Engineer: How does a nanobody grip a site where greasy side chains lie among arginines and glutamines? The target is a DUF5069 domain-containing protein from a Chloroflexota bacterium.

Target sequence: MSQPPIERPFRPRARDVTVDGVPWIARMSDKAKAFAGGYIDEYIYPCPIDRRVLAQLQLSSEDFIQLAVEAASDEQLAEDVRSHVAELRKAQVA

Starting nanobody: QVQLQESGGGLVQPGGSLRLSCAASGTTDLLIDLGWYRQAPGKERELVASIFADVIAQYAESVEGRFTISRDNVKNTLYLQMNSLKPEDTAMYYCRDIWGGSWGQGTQVTVSS

The two are predicted to dock like this:
């Protein structure tokens, strides 16, 4: 068997899953990839909570899709988000 | 960096209540979302409650209905009201800057029968 069966329907990780202690980005990443791939089914990206998180991060829904798709792992995604926040905080102090 | 100072821990009987506080300083209020985490002896740290995207509270299933997270944005202070405490809630409780990754020193909560 070269590949496992595709699970149906799509289900993102639960709301309480964290990555390096960061909530939501695991679930939002699953939805972002599913949205870009056309298999998001009944879920919404960006949903109202996604929009608030993205606004806090000053990222568009499209920017986050790019981060989610390009990250090699959940840990890399969390690191990239934290690096982005660090850059935003530097710009705001100036 | 963000500096976090927890307080409010202590020894309490089962069924009792405590209110934890976390004062944040060292940055603007912009982009700081805070959460409460806990670590019991011999276990990994786990998320207890967080408030992010301004008003969205998220709770671990084990504490939902018993704990309430809130934030005073003027004082930049995060609170955790803990009611109906159980021995299983015994842990070191940490405040965290969710996006920046900074941790406080922690405050011990001990629920002893």
């Amino acid at each position: 068997m070269s590949q496992p069966p595709i699970e149906r329907p799509f289900r993102p990780r639960a709301r309480d899953v964290t990555v390096d202690g960061v909530p939501w980005i695991a679930r939002m990443s699953d939805k972002a990839k599913a949205f870009a791939g056309g298999y998001i089914d009944e879920y919404i990206y960006p949903c109202p909570i996604d929009r608030r998180v993205l606004a806090q991060l000053q990222l568009s829904s499209e920017d986050f899709i790019q981060l989610a798709v390009e990250a090699a792992s959940d840990e890399q995604l969390a690191e990239d988000v934290r690096s982005h926040v660090a850059e935003l905080r530097k710009a705001q102090v100036a | 960096q963000v500096q976090l100072q927890e307080s409010g821990g202590g020894l309490v009987q089962p069924g009792g209540s405590l209110r934890l506080s976390c004062a944040a300083s060292g940055t603007t209020d912009l982009l700081i979302d805070l959460g409460w985490y806990r670590q019991a002896p011999g276990k990994e740290r786990e998320l207890v409650a967080s408030i992010f995207a301004d008003v969205i509270a998220q709770y671990a299933e084990s504490v939902e209905g018993r704990f309430t997270i809130s934030r005073d944005n003027v004082k930049n202070t995060l609170y955790l009201q803990m009611n109906s405490l159980k021995p299983e809630d015994t842990a070191m409780y940490y405040c965290r800057d969710i996006w920046g990754g900074s941790w406080g020193q922690g405050t011990q909560v001990t629920v002893s029968s």

Analyst: It has to cover nonpolar surface on helices and an adjoining loop without stranding polar groups. All structures and outcomes here are computed, and none is a measurement. Numbering runs sequentially along each chain, with no antibody scheme.

At the start, the binder's Trp99 in CDR3 lies against the target's Val22, Leu57, Val81 and Val85, while its Asp97 forms a salt bridge with target Arg89. In CDR2, binder Phe52 meets target Pro23, Trp24 and Val53.

Engineer: The first round puts proline in place of the binder's Gln58 and asparagine in place of its Trp99. What happens?

Analyst: Predicted affinity falls, and the variant has no reliable pose. Binder Gln58 had hydrogen-bonded to the backbone of target Arg15, which proline's side chain cannot do, and asparagine lacks tryptophan's broad nonpolar face. Either loss could be responsible, and the start remains the running best.

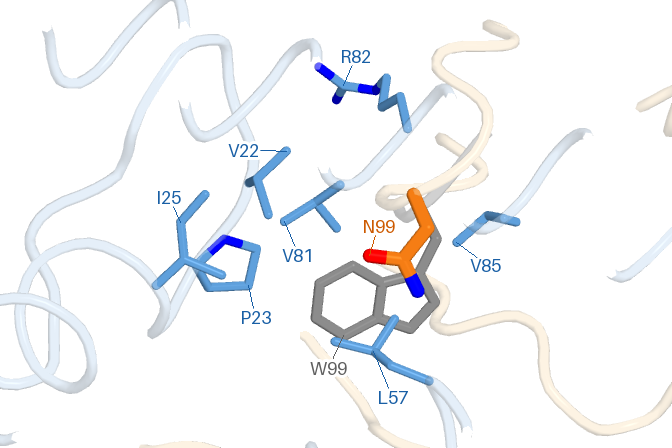
Asparagine in place of Trp99, overlaid on the earlier pose near target Val22, Leu57 and Val85, with the old side chain gray, the new orange and target residues blue. Dashes in these pictures mark polar contacts in a single prediction; the text counts only contacts that most of the models share.

Engineer: What about phenylalanine in place of Leu30 and tyrosine in place of Leu31, in the binder's CDR1?

Analyst: Predicted affinity is about level. The leucines only graze target Gln58 and Gln56, respectively, so there may be little to lose. The variant's pose is too uncertain to say what the rings do, and neither is kept.

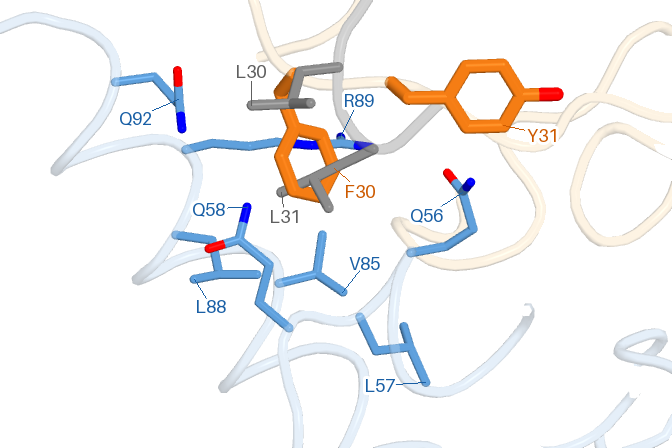
Phenylalanine and tyrosine in place of Leu30 and Leu31, near target Gln56, Gln58 and Leu88.

Engineer: And glutamate in place of the binder's Ala53, in CDR2?

Analyst: The swap is computed to be roughly neutral. Alanine touches target Val53, whereas glutamate makes a salt bridge with target Arg52. The cost of taking both charges partly out of water may cancel the attraction. Alanine stays.

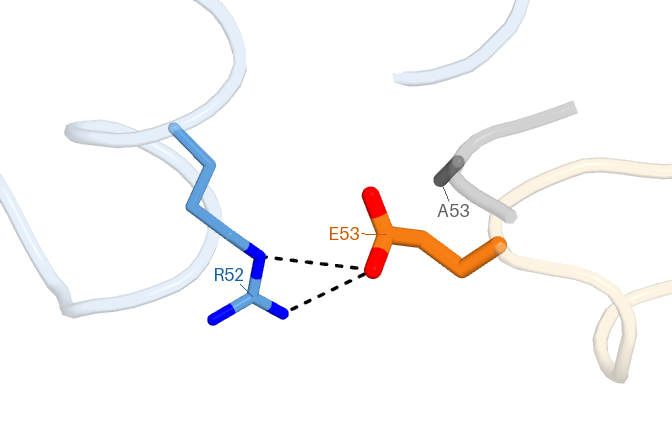
Glutamate in place of Ala53 beside target Arg52, with the old binder overlaid on the new pose.

Engineer: How does the binder fare with alanine in place of Leu31 and methionine in place of Gln58?

Analyst: It outperforms the start by a wide margin in silico and becomes the running best. Methionine gives up the backbone hydrogen bond and lies against target Arg15 and Pro23, whose carbon-rich surfaces plausibly suit a flexible nonpolar chain. Binder Ala31 settles against target Gln56, which leucine only brushed. This round cannot divide the credit.

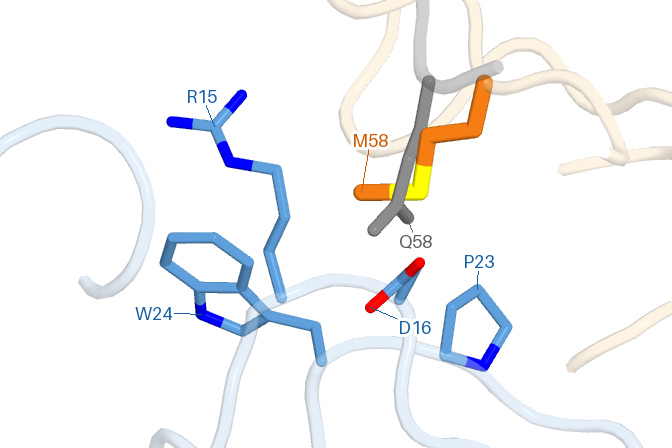
Methionine in place of Gln58, near target Arg15, Asp16, Pro23 and Trp24.

Engineer: What does isoleucine in place of the binder's Trp99 do?

Analyst: Predicted affinity falls steeply, and no dependable pose emerges. In the running best, tryptophan spans target Val22, Ile25, Val53, Leu57, Val81 and Val85. Isoleucine is also hydrophobic, so this lone swap suggests that the patch needs the ring's size and shape too.

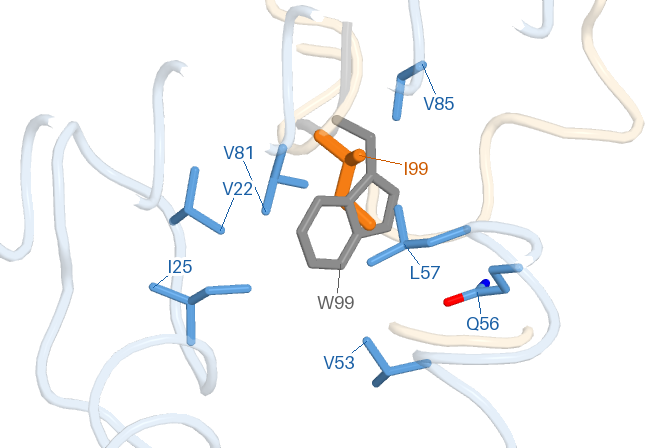
Isoleucine in place of Trp99, overlaid on the earlier pose among target Val22, Ile25, Leu57 and Val85.

Engineer: Next, the binder has tyrosine in place of Ala53 and, in CDR3, aspartate in place of Gly101.

Analyst: That pair is computed to be strongly unfavorable. Alanine had rested against target Arg52. Tyrosine meets target Val53 and Gln56 and hydrogen-bonds to the Pro23 backbone, but the pose shifts, perhaps to make room for it. Aspartate finds no lasting partner, where glycine skimmed target Arg82. Both swaps are dropped.

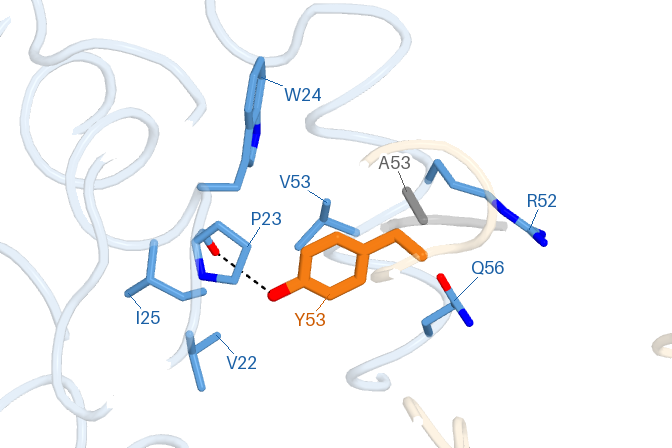
Tyrosine in place of Ala53, near target Pro23, Val53 and Gln56.

Engineer: What of glycine in place of Ala53 and glutamate in place of Gly100 on the binder?

Analyst: The variant underperforms the running best in silico. Without its methyl group, position 53 leaves target Arg52 and only grazes Gln56. Glutamate, like the glycine it replaces, brushes target Arg89, and no salt bridge forms. Lost packing or altered loop flexibility could be the cause.

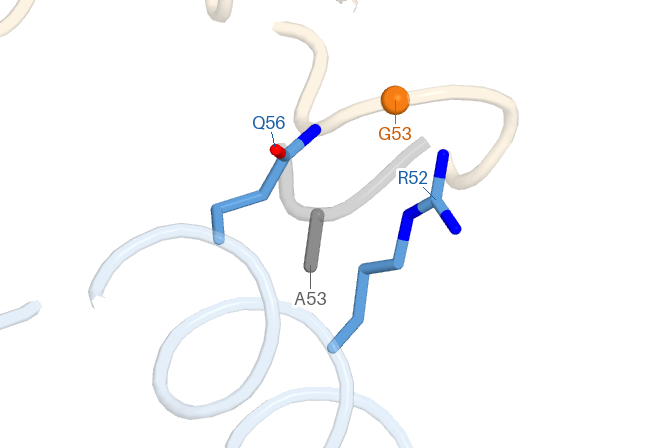
Glycine in place of Ala53 near target Arg52 and Gln56, with the old binder overlaid on the new pose.

Engineer: Back in the binder's CDR1, what about glycine in place of Leu30 and valine in place of Ile32?

Analyst: Together they are expected to reduce affinity, so neither is kept. Leu30 by now nestles against target Leu88, Arg89 and Gln92, and glycine has no side chain to cover that stretch of helix. Position 32 skims target Arg89 either way, making the leucine the likelier loss, though it is not isolated.

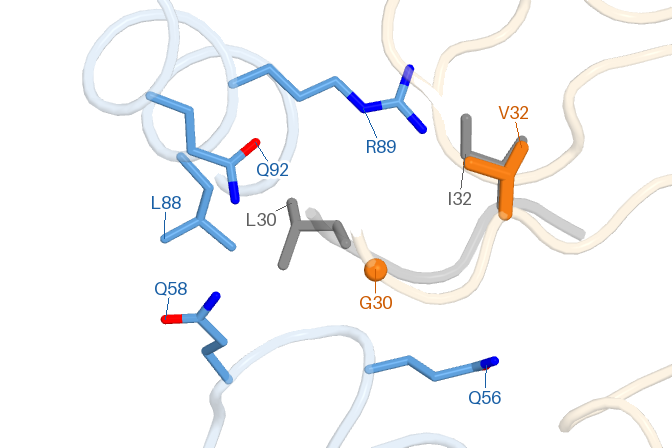
Glycine and valine in place of Leu30 and Ile32, near target Leu88, Arg89 and Gln92.

Engineer: And tyrosine in place of the binder's Val55, with leucine in place of its Trp99?

Analyst: Predicted affinity falls sharply. Tyrosine leans on target Arg52, as valine does. Leucine, however, touches target Gln56 and abandons the hydrophobic patch. Tyrosine may contribute, but the result fits the other replacements of Trp99, all too small to span that surface.

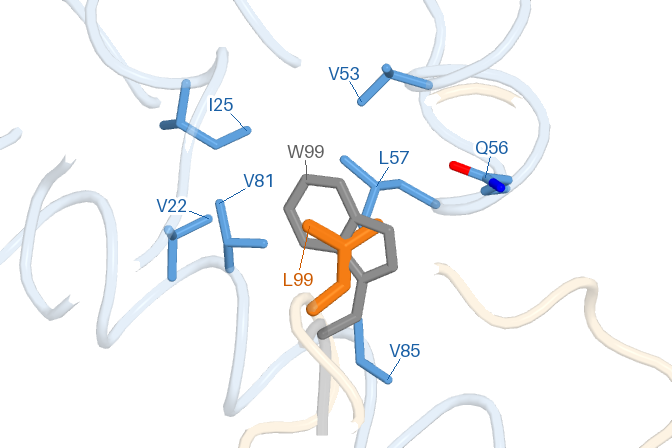
Leucine in place of Trp99, near target Val22, Gln56, Leu57 and Val85.

Engineer: What comes of tyrosine in place of Asp33, in the binder's CDR1?

Analyst: It is expected to enhance affinity and joins the running best. Aspartate hydrogen-bonds to target Gln56; tyrosine instead bonds to the backbone of target Gly21 and covers Gly21 and Val22. A ring with a hydroxyl plausibly suits a loop offering both nonpolar surface and exposed backbone. The pose also shifts: binder Tyr37 leaves target Gly21, while binder Phe52 trades target Trp24 for Val22 and Ile25.

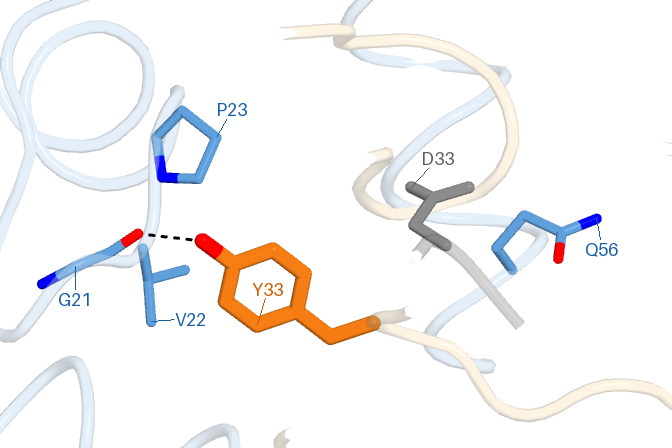
Tyrosine in place of Asp33, near target Gly21, Val22, Pro23 and Gln56.

Engineer: From there, what about isoleucine in place of Phe52 and valine in place of Ala53 on the binder?

Analyst: This variant underperforms badly in silico. Isoleucine keeps target Pro23 and meets Val53 but loses Val22 and Ile25. The new valine holds target Val53 without alanine's Gln56 contact, and binder Trp99 loses its backbone hydrogen bond to target Arg82. A salt bridge from binder Asp54 to target Arg52 appears, apparently too little compensation.

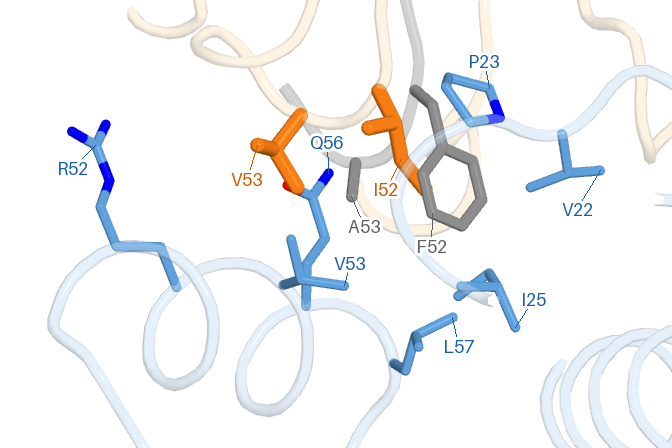
Isoleucine and valine in place of Phe52 and Ala53, near target Val22, Pro23, Ile25 and Val53.

Engineer: And leucine in place of the binder's Phe52, with isoleucine in place of its Val55?

Analyst: The computed effect is highly unfavorable. Leucine retains only target Pro23, isoleucine moves from target Arg52 to Ile49, and Trp99's backbone bond again disappears. Both rounds suggest that branched chains cannot match the phenyl ring's coverage, although each includes a second swap.

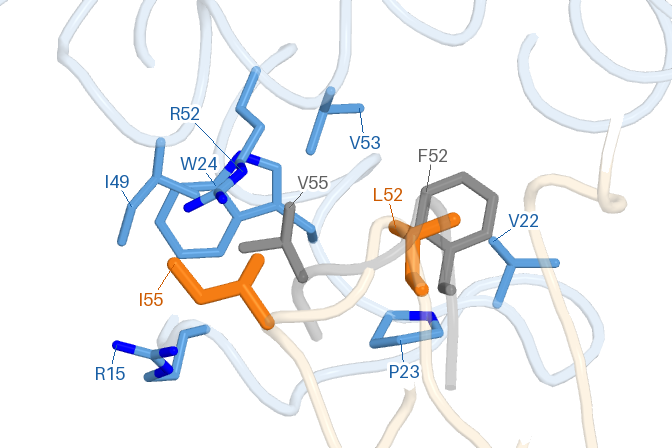
Leucine and isoleucine in place of Phe52 and Val55, near target Pro23, Ile49 and Arg52.

Engineer: How about phenylalanine in place of the binder's Ile32?

Analyst: Predicted affinity falls. The ring preserves isoleucine's contacts with target Gln56 and Val85 and adds Leu57, so the contacts do not explain the decline. Isoleucine stays.

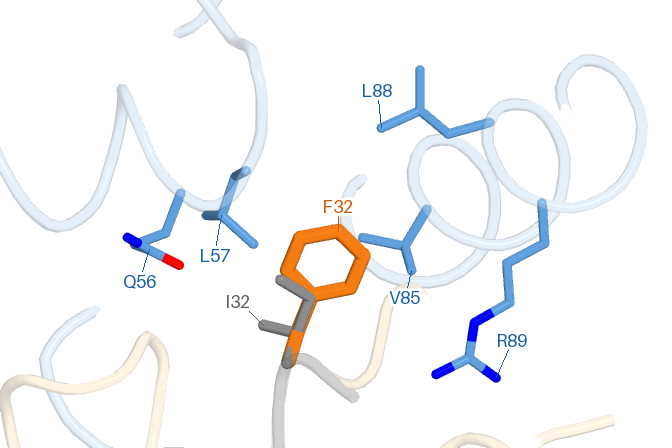
Phenylalanine in place of Ile32, near target Gln56, Leu57 and Val85.

Engineer: What does tyrosine in place of the binder's Ala53 do by itself?

Analyst: It is expected to reduce affinity greatly, and the model cannot place the binder with confidence. Alanine sits against target Val53 and Gln56, where a rigid ring probably lacks room. Glutamate, tolerated in the starting design, is more flexible and could reach target Arg52.

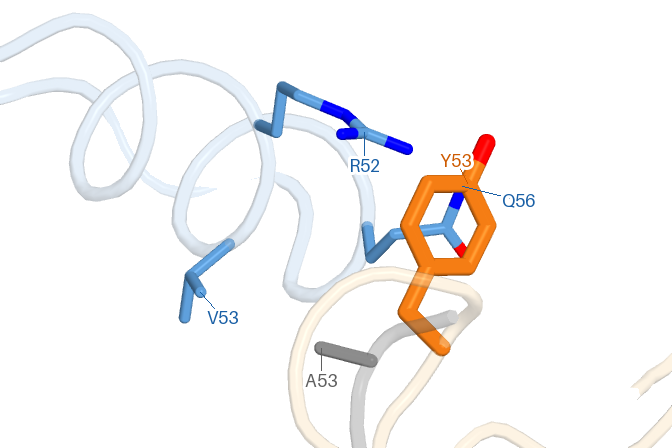
Tyrosine in place of Ala53, overlaid on the earlier pose near target Arg52, Val53 and Gln56.

Engineer: And methionine in place of Ile32 with phenylalanine in place of Ala53, both on the binder?

Analyst: In silico, the pair underperforms by a large margin. Methionine exchanges target Val85 for Leu57, and phenylalanine keeps target Gln56 but loses Val53. Binder Tyr33 and Phe52 both slip off target Val22. That fits a ring at position 53 disturbing its neighbors, though methionine may share the blame.

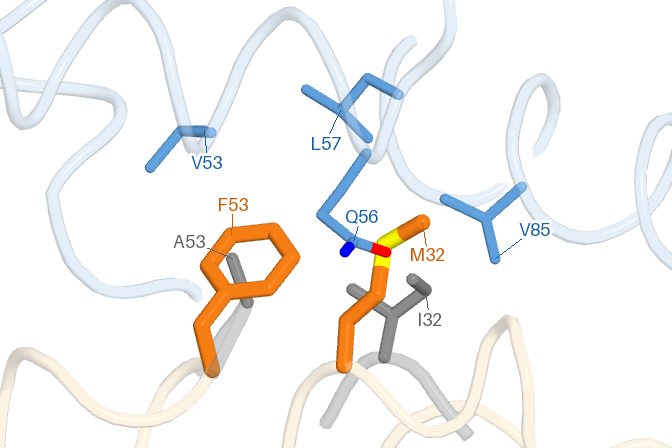
Methionine and phenylalanine in place of Ile32 and Ala53, near target Val53, Gln56, Leu57 and Val85.

Engineer: What about glutamate in place of the binder's Phe52?

Analyst: The swap is computed to be unfavorable. Glutamate gains a salt bridge to target Arg52 and a hydrogen bond to Gln56, but leaves Val22, Pro23 and Ile25. The pose shifts, and binder Tyr33 loses its hold on the target loop. The new polar contacts seem only partly to repay those losses, so phenylalanine stays.

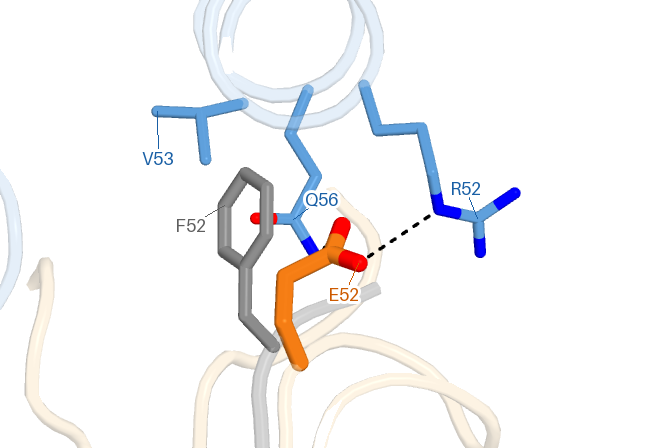
Glutamate in place of Phe52 near target Arg52, Val53 and Gln56, with the old binder overlaid on the new pose.

Engineer: And serine in place of Asp29 with leucine in place of Ala31, in the binder's CDR1?

Analyst: Predicted affinity rises, and both are kept. Aspartate has no stable partner, while serine's hydroxyl hydrogen-bonds to target Gln92. Position 31 only skims target Arg89 with either side chain, and binder Leu30 gains target Gln58. Serine looks the likelier contributor, but it is not isolated.

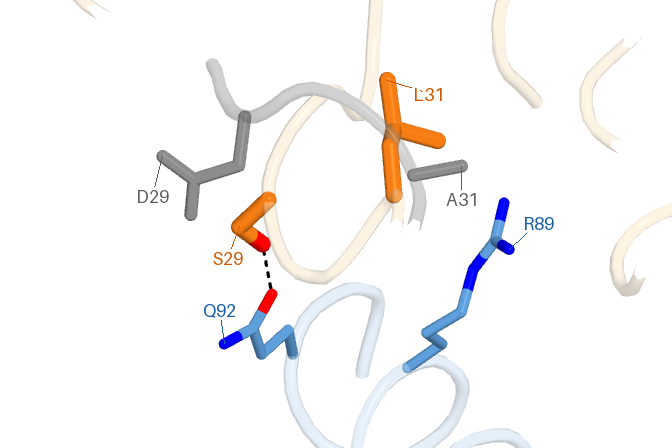
Serine and leucine in place of Asp29 and Ala31, near target Arg89 and Gln92.

Engineer: Which design comes out best overall?

Analyst: That last one, with a confidently modelled interface and predicted affinity far above the start. It carries Ser29, Tyr33 and Met58, with position 31 back to its original leucine.

Final nanobody: QVQLQESGGGLVQPGGSLRLSCAASGTTSLLIYLGWYRQAPGKERELVASIFADVIAMYAESVEGRFTISRDNVKNTLYLQMNSLKPEDTAMYYCRDIWGGSWGQGTQVTVSS

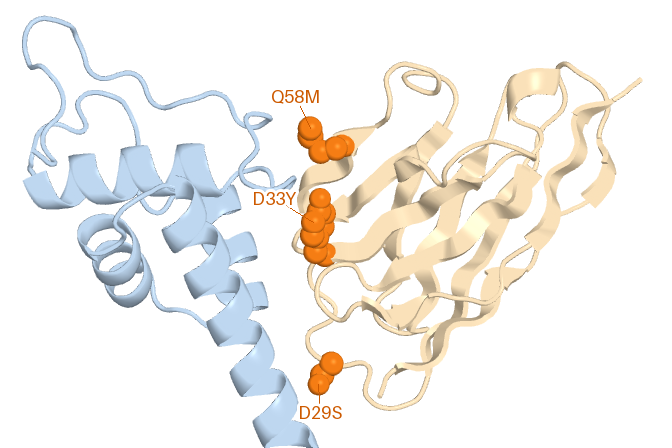
The final complex, with the target pale blue, the binder pale orange and side chains that differ from the start as orange spheres.

Engineer: So what does this target want from a binder?

Analyst: The predictions favor an aromatic core: binder Trp99 across target Val22, Leu57 and Val85, Phe52 over Val22, Pro23 and Ile25, and Tyr33 bonded to the Gly21 backbone. Around it they favor nonpolar chains, with binder Leu30 against target Leu88, Ile32 against Val85, Met58 against Pro23 and a small Ala53 against Val53. At the edge, binder Ser29 pairs with target Gln92 and Asp97 with Arg89, though neither contribution is tested alone.

They argue against shrinking binder positions 99 or 52, putting rings at 53 or 32, and giving up nonpolar coverage for a salt bridge to target Arg52.